Student: How does a nanobody grip a site where small, greasy side chains lie between charged ones on a helix, with a strand alongside?

The target is 7,8-dihydroneopterin aldolase from Chloroflexota: MSDKIVITGLQFHMPIGVSAAEREVGQRLRVDMEVSLDLSRAGASDVLEDTVSYAELVDTVLAVAAEMQPRLVEHLAERLAEAILARFPVEQVWLRLLKTPPPLPAAIEAAGVEIVRNA

The starting nanobody is: QVQLVESGGGLVQAGGSLRLSCAASRRIDSVIYGAWFRQAPGKEREFVAKINTYLDTTTYGDSVKGRFTISRDNAEYLVYLQMDSLKPEDTAVYYCAAQTVRLLINDLYAYDYWGQGTQVTVSS

Here is the predicted structure of the unmutated complex.
Amino acid sequence: MSDKIVITGLQFHMPIGVSAAEREVGQRLRVDMEVSLDLSRAGASDVLEDTVSYAELVDTVLAVAAEMQPRLVEHLAERLAEAILARFPVEQVWLRLLKTPPPLPAAIEAAGVEIVRNA
Amino acid sequence: QVQLVESGGGLVQAGGSLRLSCAASRRIDSVIYGAWFRQAPGKEREFVAKINTYLDTTTYGDSVKGRFTISRDNAEYLVYLQMDSLKPEDTAVYYCAAQTVRLLINDLYAYDYWGQGTQVTVSS
Repeated sequence: MSDKIVITGLQFHMPIGVSAAEREVGQRLRVDMEVSLDLSRAGASDVLEDTVSYAELVDTVLAVAAEMQPRLVEHLAERLAEAILARFPVEQVWLRLLKTPPPLPAAIEAAGVEIVRNA
Repeated sequence: QVQLVESGGGLVQAGGSLRLSCAASRRIDSVIYGAWFRQAPGKEREFVAKINTYLDTTTYGDSVKGRFTISRDNAEYLVYLQMDSLKPEDTAVYYCAAQTVRLLINDLYAYDYWGQGTQVTVSS
């Protein structure tokens, strides 16, 4: 069991979808993320260098999204997790990536994927 | 108010090199792209290069690919532009620009901050 840094409800709009029309219009996305690391050192020291900045986690998500026009939320989720694990000394990333709302005729608040990736 | 300031421009012979630098008057948080644009007299402003400040991926305009290199460091300057094998056609005012997260979502081509420009003149 590990301590976690938590980001809830990061929202942005980007080109994503199987069809070209979906990518042209874009989709509103929500990211929830938990990154696992030992927070006891920062808790004792009150030193920023002993933890991971959630502001930098958010900026990394947005910087990755800026580079991509993916077809699948699965692909975007994978690349987000990969980037977080590569940039930060964390043990695990939990990530939920949702279209809000999804482009369906049904009345659904959100649909997407949830993944876990380990360092 | 944050201002971008370009330096390193000037007059150079064809085939020569120049290195442009871009500084911000104070730190800009959450810069996703640092970029260079140029504008020759009577022409539209042209994209030259950009760098993603988190991923270090670079993109170049077709007319400069292979000759120009955009880079950054985490110290004094936002971005640099190394310009090699310069041609008279590279003569222009060169502008530094920065795109932050607040404009990323709805206008991927908009830049929040612009410099005033530095003249580069390449003589034959």

Tutor: It has to cover the nonpolar surface while giving polar groups partners to replace the water they lose. Every structure and change in binding here comes from a model's prediction of the interface, not from measurement. Numbering runs sequentially along each chain, with no antibody scheme, and edits are always to the binder.

Student: What about L55W+I105S+L108K? L55 in CDR2 rests against target V64 and E67. In CDR3, I105 touches target H13, while L108 has no lasting partner.

Tutor: It ranks far worse than the start, and the model cannot place it reliably. Tryptophan may crowd the helix, or serine may give up useful nonpolar contact.

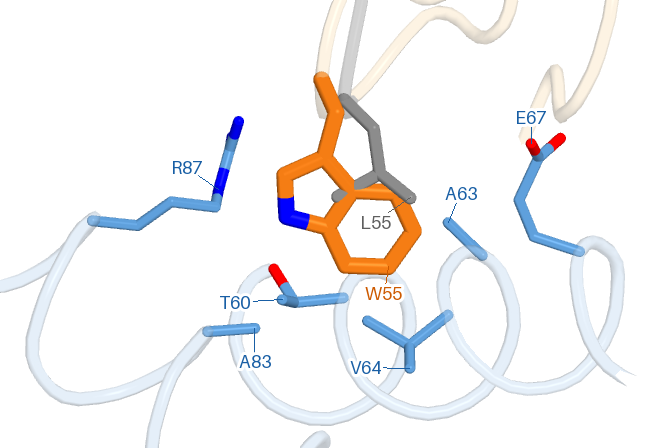
L55W is overlaid on the earlier pose, with the old side chain gray, the new one orange and target residues, including V64 and E67, blue. Each close-up shows one of several predicted models, with close polar atoms joined by dashes; only those that persist from model to model count as bonds in the text.

Student: And S30A+Y33R+Y54F? In CDR1, S30 hydrogen-bonds to target D59, and Y33 lies against A66 and bonds to E67. Y54 in CDR2 covers target D59, A63 and R87, bonding to D59 and, through its backbone, R87.

Tutor: Predicted binding is far worse, with no dependable pose. Losing hydroxyls that serve both target carboxylates is a plausible cause.

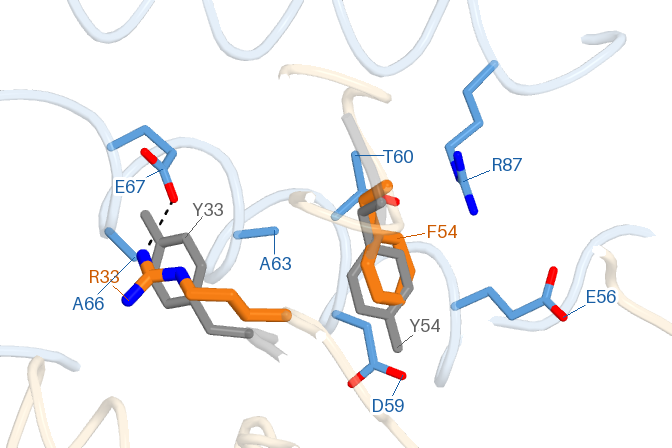
Y54F and Y33R are shown with target D59, A63, A66, E67 and R87.

Student: How does Y33H+T57Y fare? Both original side chains hydrogen-bond to target E67.

Tutor: This design ranks far worse, and its placement is uncertain. Both replacements can donate hydrogen bonds, but their different reach may not suit E67.

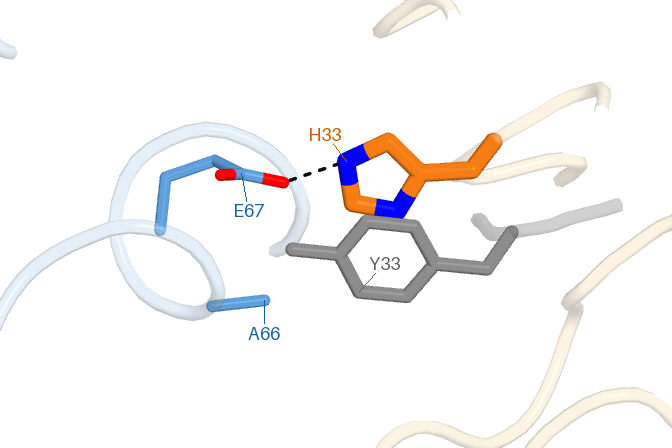
Y33H appears beside target A66 and E67.

Student: Y54F+L55V+T57I changes the CDR2 residues that meet target D59, V64 and E67, respectively. What happens?

Tutor: It is predicted to bind far worse, and no clear arrangement emerges. The edits remove two bonding hydroxyls and shorten the leucine, any of which could matter.

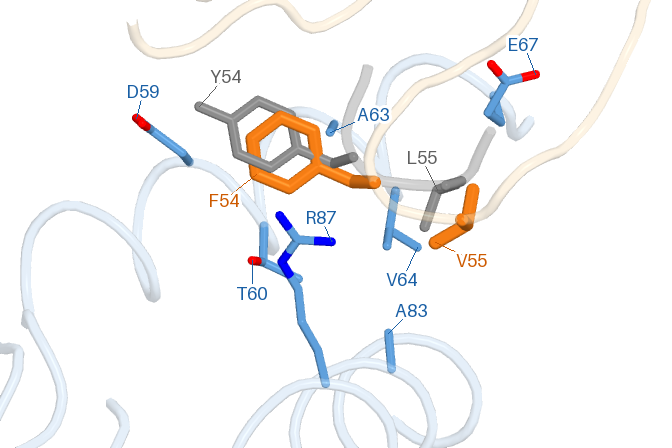
Y54F and L55V are shown near target D59, V64, E67 and R87.

Student: What of V101L alone? That CDR3 valine sits against target L62.

Tutor: It ranks worse, without a trustworthy pose. Leucine branches farther from the backbone than valine, so shape may count here as well as greasiness.

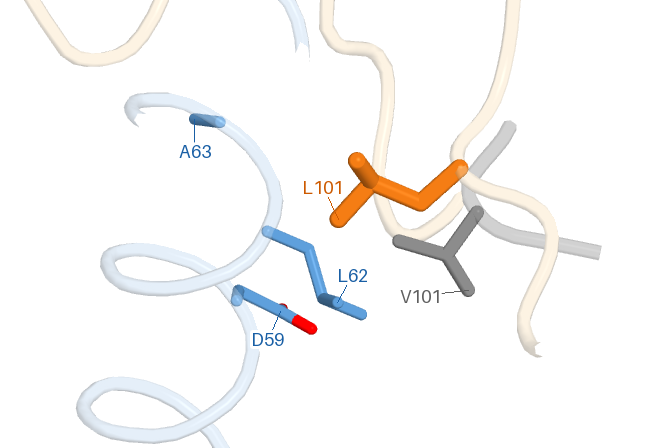
V101L appears with target D59, L62 and A63.

Student: And S30T, at the serine that bonds to target D59?

Tutor: Predicted binding is worse, so the start remains the current lead. Threonine keeps no consistent contact, perhaps because its methyl disfavors the bonding orientation.

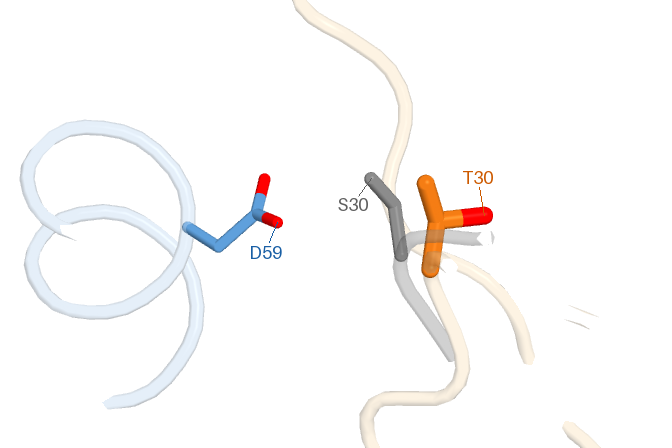
S30T is shown with target D59.

Student: How about V101I+L104S+N106S in CDR3? V101 touches target L62, L104 touches A66, and N106 has no regular partner.

Tutor: It ranks better and becomes the current lead. I101 contacts target D59 as well as L62, S104 grazes H13, and S106 stays unengaged. Binder L103 and I105 gain backbone hydrogen bonds to the backbone of target H13, and I105 reaches M14. The loop seems to settle along the target strand, though no single edit can take the credit.

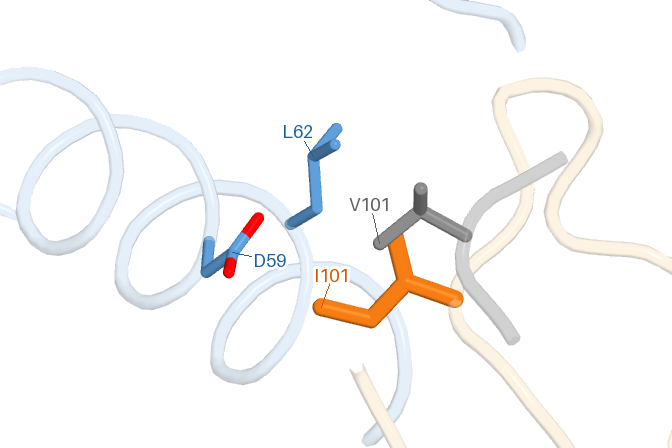
V101I appears beside target D59 and L62.

Student: What does S30G+R102P+I105T do to this lead? S30 now only brushes target D59, and R102 brushes L62. Besides bonding to H13, I105 nestles against target M14, A65 and A66.

Tutor: The design ranks far worse and has no reliable pose. Proline may distort CDR3, glycine may loosen CDR1, and threonine brings a hydroxyl to a nonpolar patch.

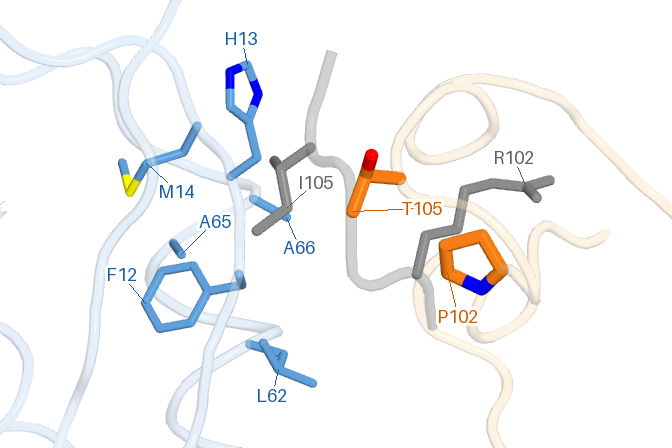
I105T and R102P are overlaid on the earlier pose near target H13, M14, L62 and A66.

Student: And L55S by itself, where leucine leans on target V64?

Tutor: It is predicted to bind far worse, with its position unresolved. This isolated edit suggests that the leucine's nonpolar cover matters, and small, polar serine cannot supply it.

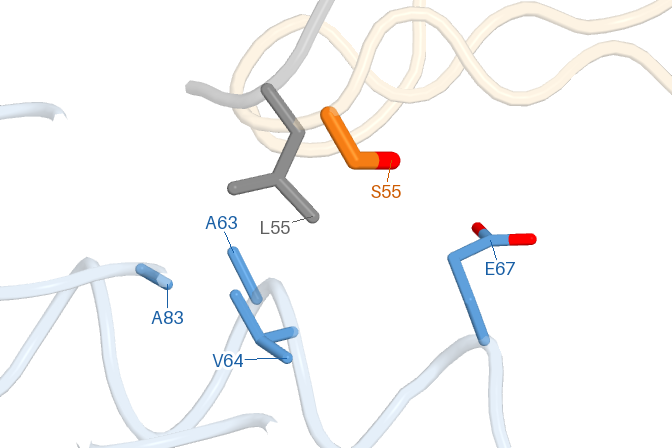
L55S is shown with target A63, V64, E67 and A83.

Student: What about N52V+L55M+I105F? N52 in CDR2 bonds to target E67 and the A63 backbone, L55 meets V64, and I105 lies between the target's strand and helix.

Tutor: That ranks far worse, and its contacts are too uncertain to read. Valine cannot make asparagine's side-chain hydrogen bonds, though the other edits may also hurt.

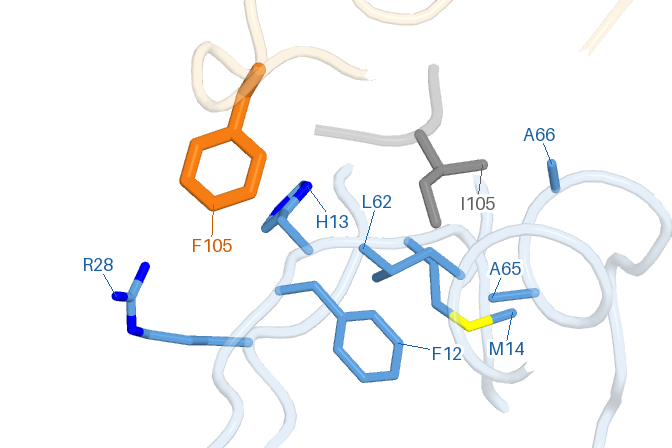
I105F is overlaid on the earlier pose near target F12, M14, A65 and A66.

Student: How does Y33T+I101M compare? Y33 contacts target A66 and E67, and I101 contacts D59 and L62.

Tutor: Modelled binding is far worse, without a settled pose. Threonine probably falls short of E67, and flexible methionine may brace CDR3 less well.

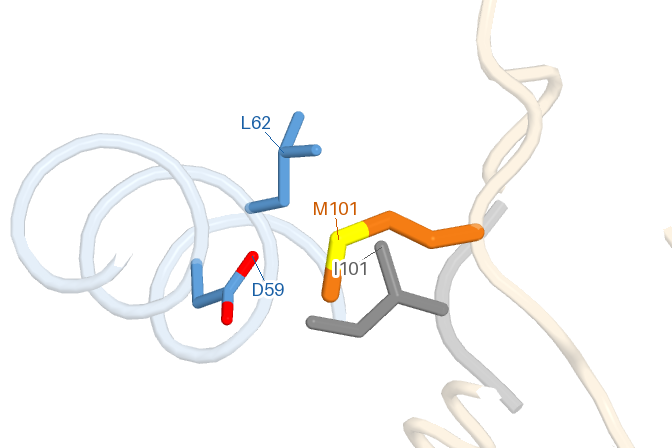
I101M appears with target D59 and L62.

Student: And I32M+L103Y? I32 in CDR1 touches target A63, while L103 rests on L62 and pairs with the H13 backbone.

Tutor: This is predicted to bind better and becomes the current lead. M32 spans target A63 and A66, while Y103 keeps the leucine's contacts and adds L10. Broader nonpolar coverage from either or both probably helps.

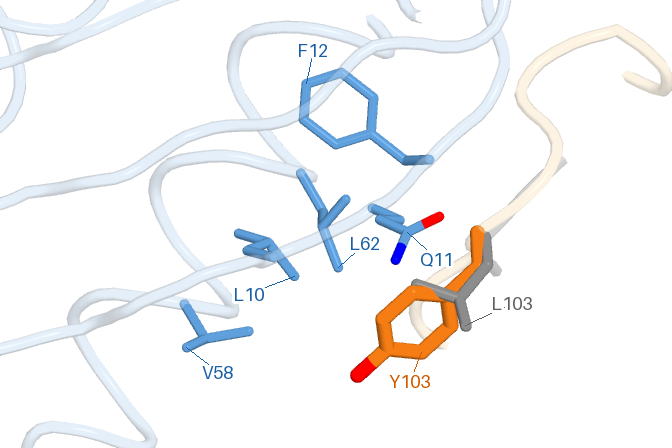
L103Y is shown among target L10, F12, V58 and L62.

Student: What happens with S30R? In this lead, the serine hydrogen-bonds to target D59.

Tutor: It ranks better and is carried forward as the current lead. Arginine forms a salt bridge with D59, so the added charge attraction is the likely reason.

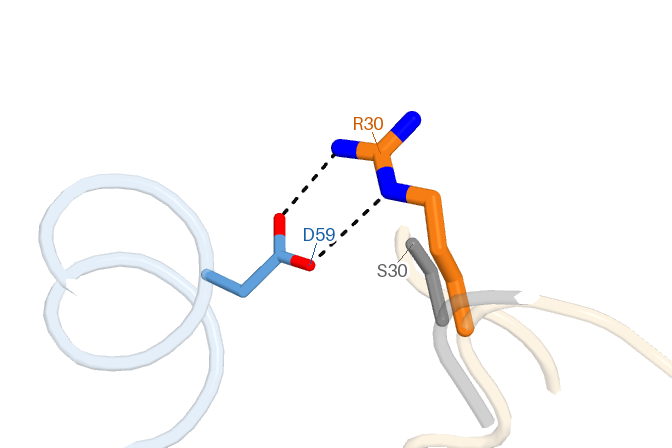
S30R appears beside target D59.

Student: How about R30M+Y103F+I105F? R30 pairs with target D59, Y103 covers L10 and L62, and I105 covers M14, A65 and A66.

Tutor: It ranks far worse. M30 only skims D59, and F103 no longer reaches L10. Both H13 backbone bonds survive, and F105 adds target F12 and L62, while binder M32 gains L62 and L55 gains A63. The extra contact apparently cannot offset the losses, or the ring at 105 may itself fit poorly.

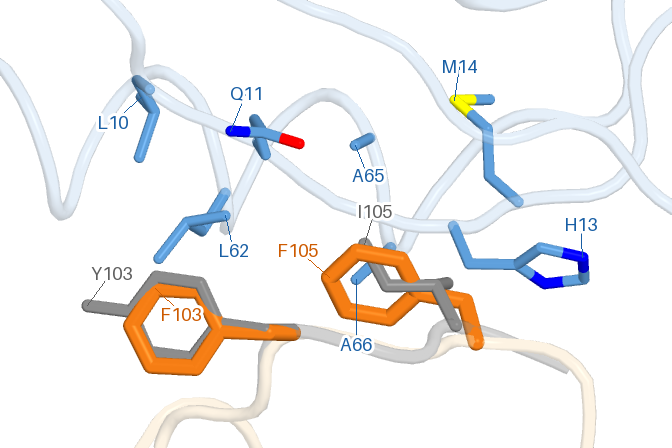
I105F and Y103F are shown with target L10, H13, M14 and L62.

Student: And R30G+S104L+I105T? R30 holds the salt bridge, S104 grazes target H13, and I105 bonds to H13 while touching strand and helix.

Tutor: Predicted binding is far worse. G30 and T105 lose steady contact, and L104 merely brushes target Q11 and R28. Even unedited Y103 loses target L10 and its H13 bond, suggesting that CDR3 slips off the strand.

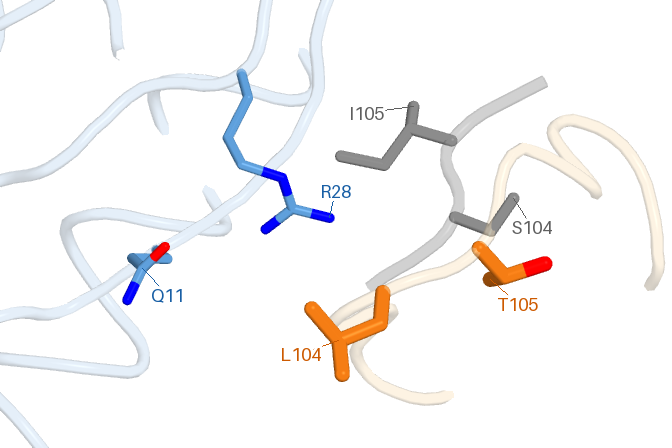
I105T and S104L appear near target Q11 and R28, with the old binder overlaid on the new pose.

Student: What of Y54E+L55M+S104N? Y54 engages target D59, A63 and R87, L55 meets V64 and E67, and S104 lightly touches H13.

Tutor: The design ranks far worse. E54 gains a salt bridge with target R87 but puts negative charge beside D59. M55 contacts target A63, V64 and R87, and N104 still only grazes H13. Elsewhere, binder M32 loses A63, T57 its E67 bond, and I105 A65. Repulsion may unsettle the interface, although the glutamate's effect is not isolated.

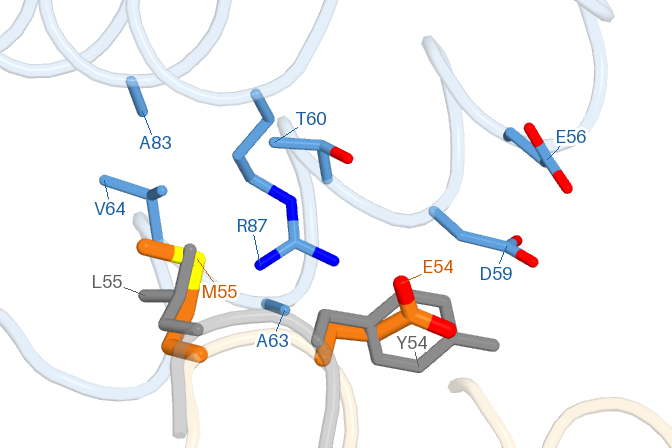
Y54E and L55M are shown with target D59, A63, V64 and R87.

Student: Which design is best overall?

Tutor: The one carrying S30R+I32M+V101I+L103Y+L104S+N106S. It ranks far better than the start, and its interface is confidently predicted.

Its sequence is: QVQLVESGGGLVQAGGSLRLSCAASRRIDRVMYGAWFRQAPGKEREFVAKINTYLDTTTYGDSVKGRFTISRDNAEYLVYLQMDSLKPEDTAVYYCAAQTIRYSISDLYAYDYWGQGTQVTVSS

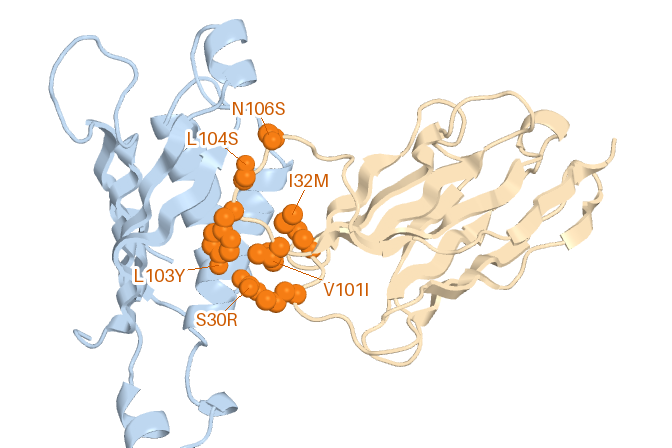
The whole final complex shows the target pale blue and the binder pale orange, with side chains that differ from the start as orange spheres.

Student: So what does this target want from a binder?

Tutor: The predictions favor polar partners for both helix carboxylates. Target D59 takes arginine at binder position 30 and tyrosine at 54, while E67 takes hydrogen bonds from Y33, N52 and T57.

Between them, the favored side chains are nonpolar: methionine at 32 over target A63 and A66, leucine at 55 against V64, and a beta-branched residue such as isoleucine at 101 against L62. Along the strand, binder Y103 and I105 pair their backbones with target H13, the tyrosine reaching L10 and the isoleucine covering M14, A65 and A66.

Single edits argue against threonine at 30, serine at 55 and leucine at 101. Less directly, combined edits argue against removing the donors around target E67, placing an acid beside D59, or replacing binder I105 with a small polar residue or an aromatic ring.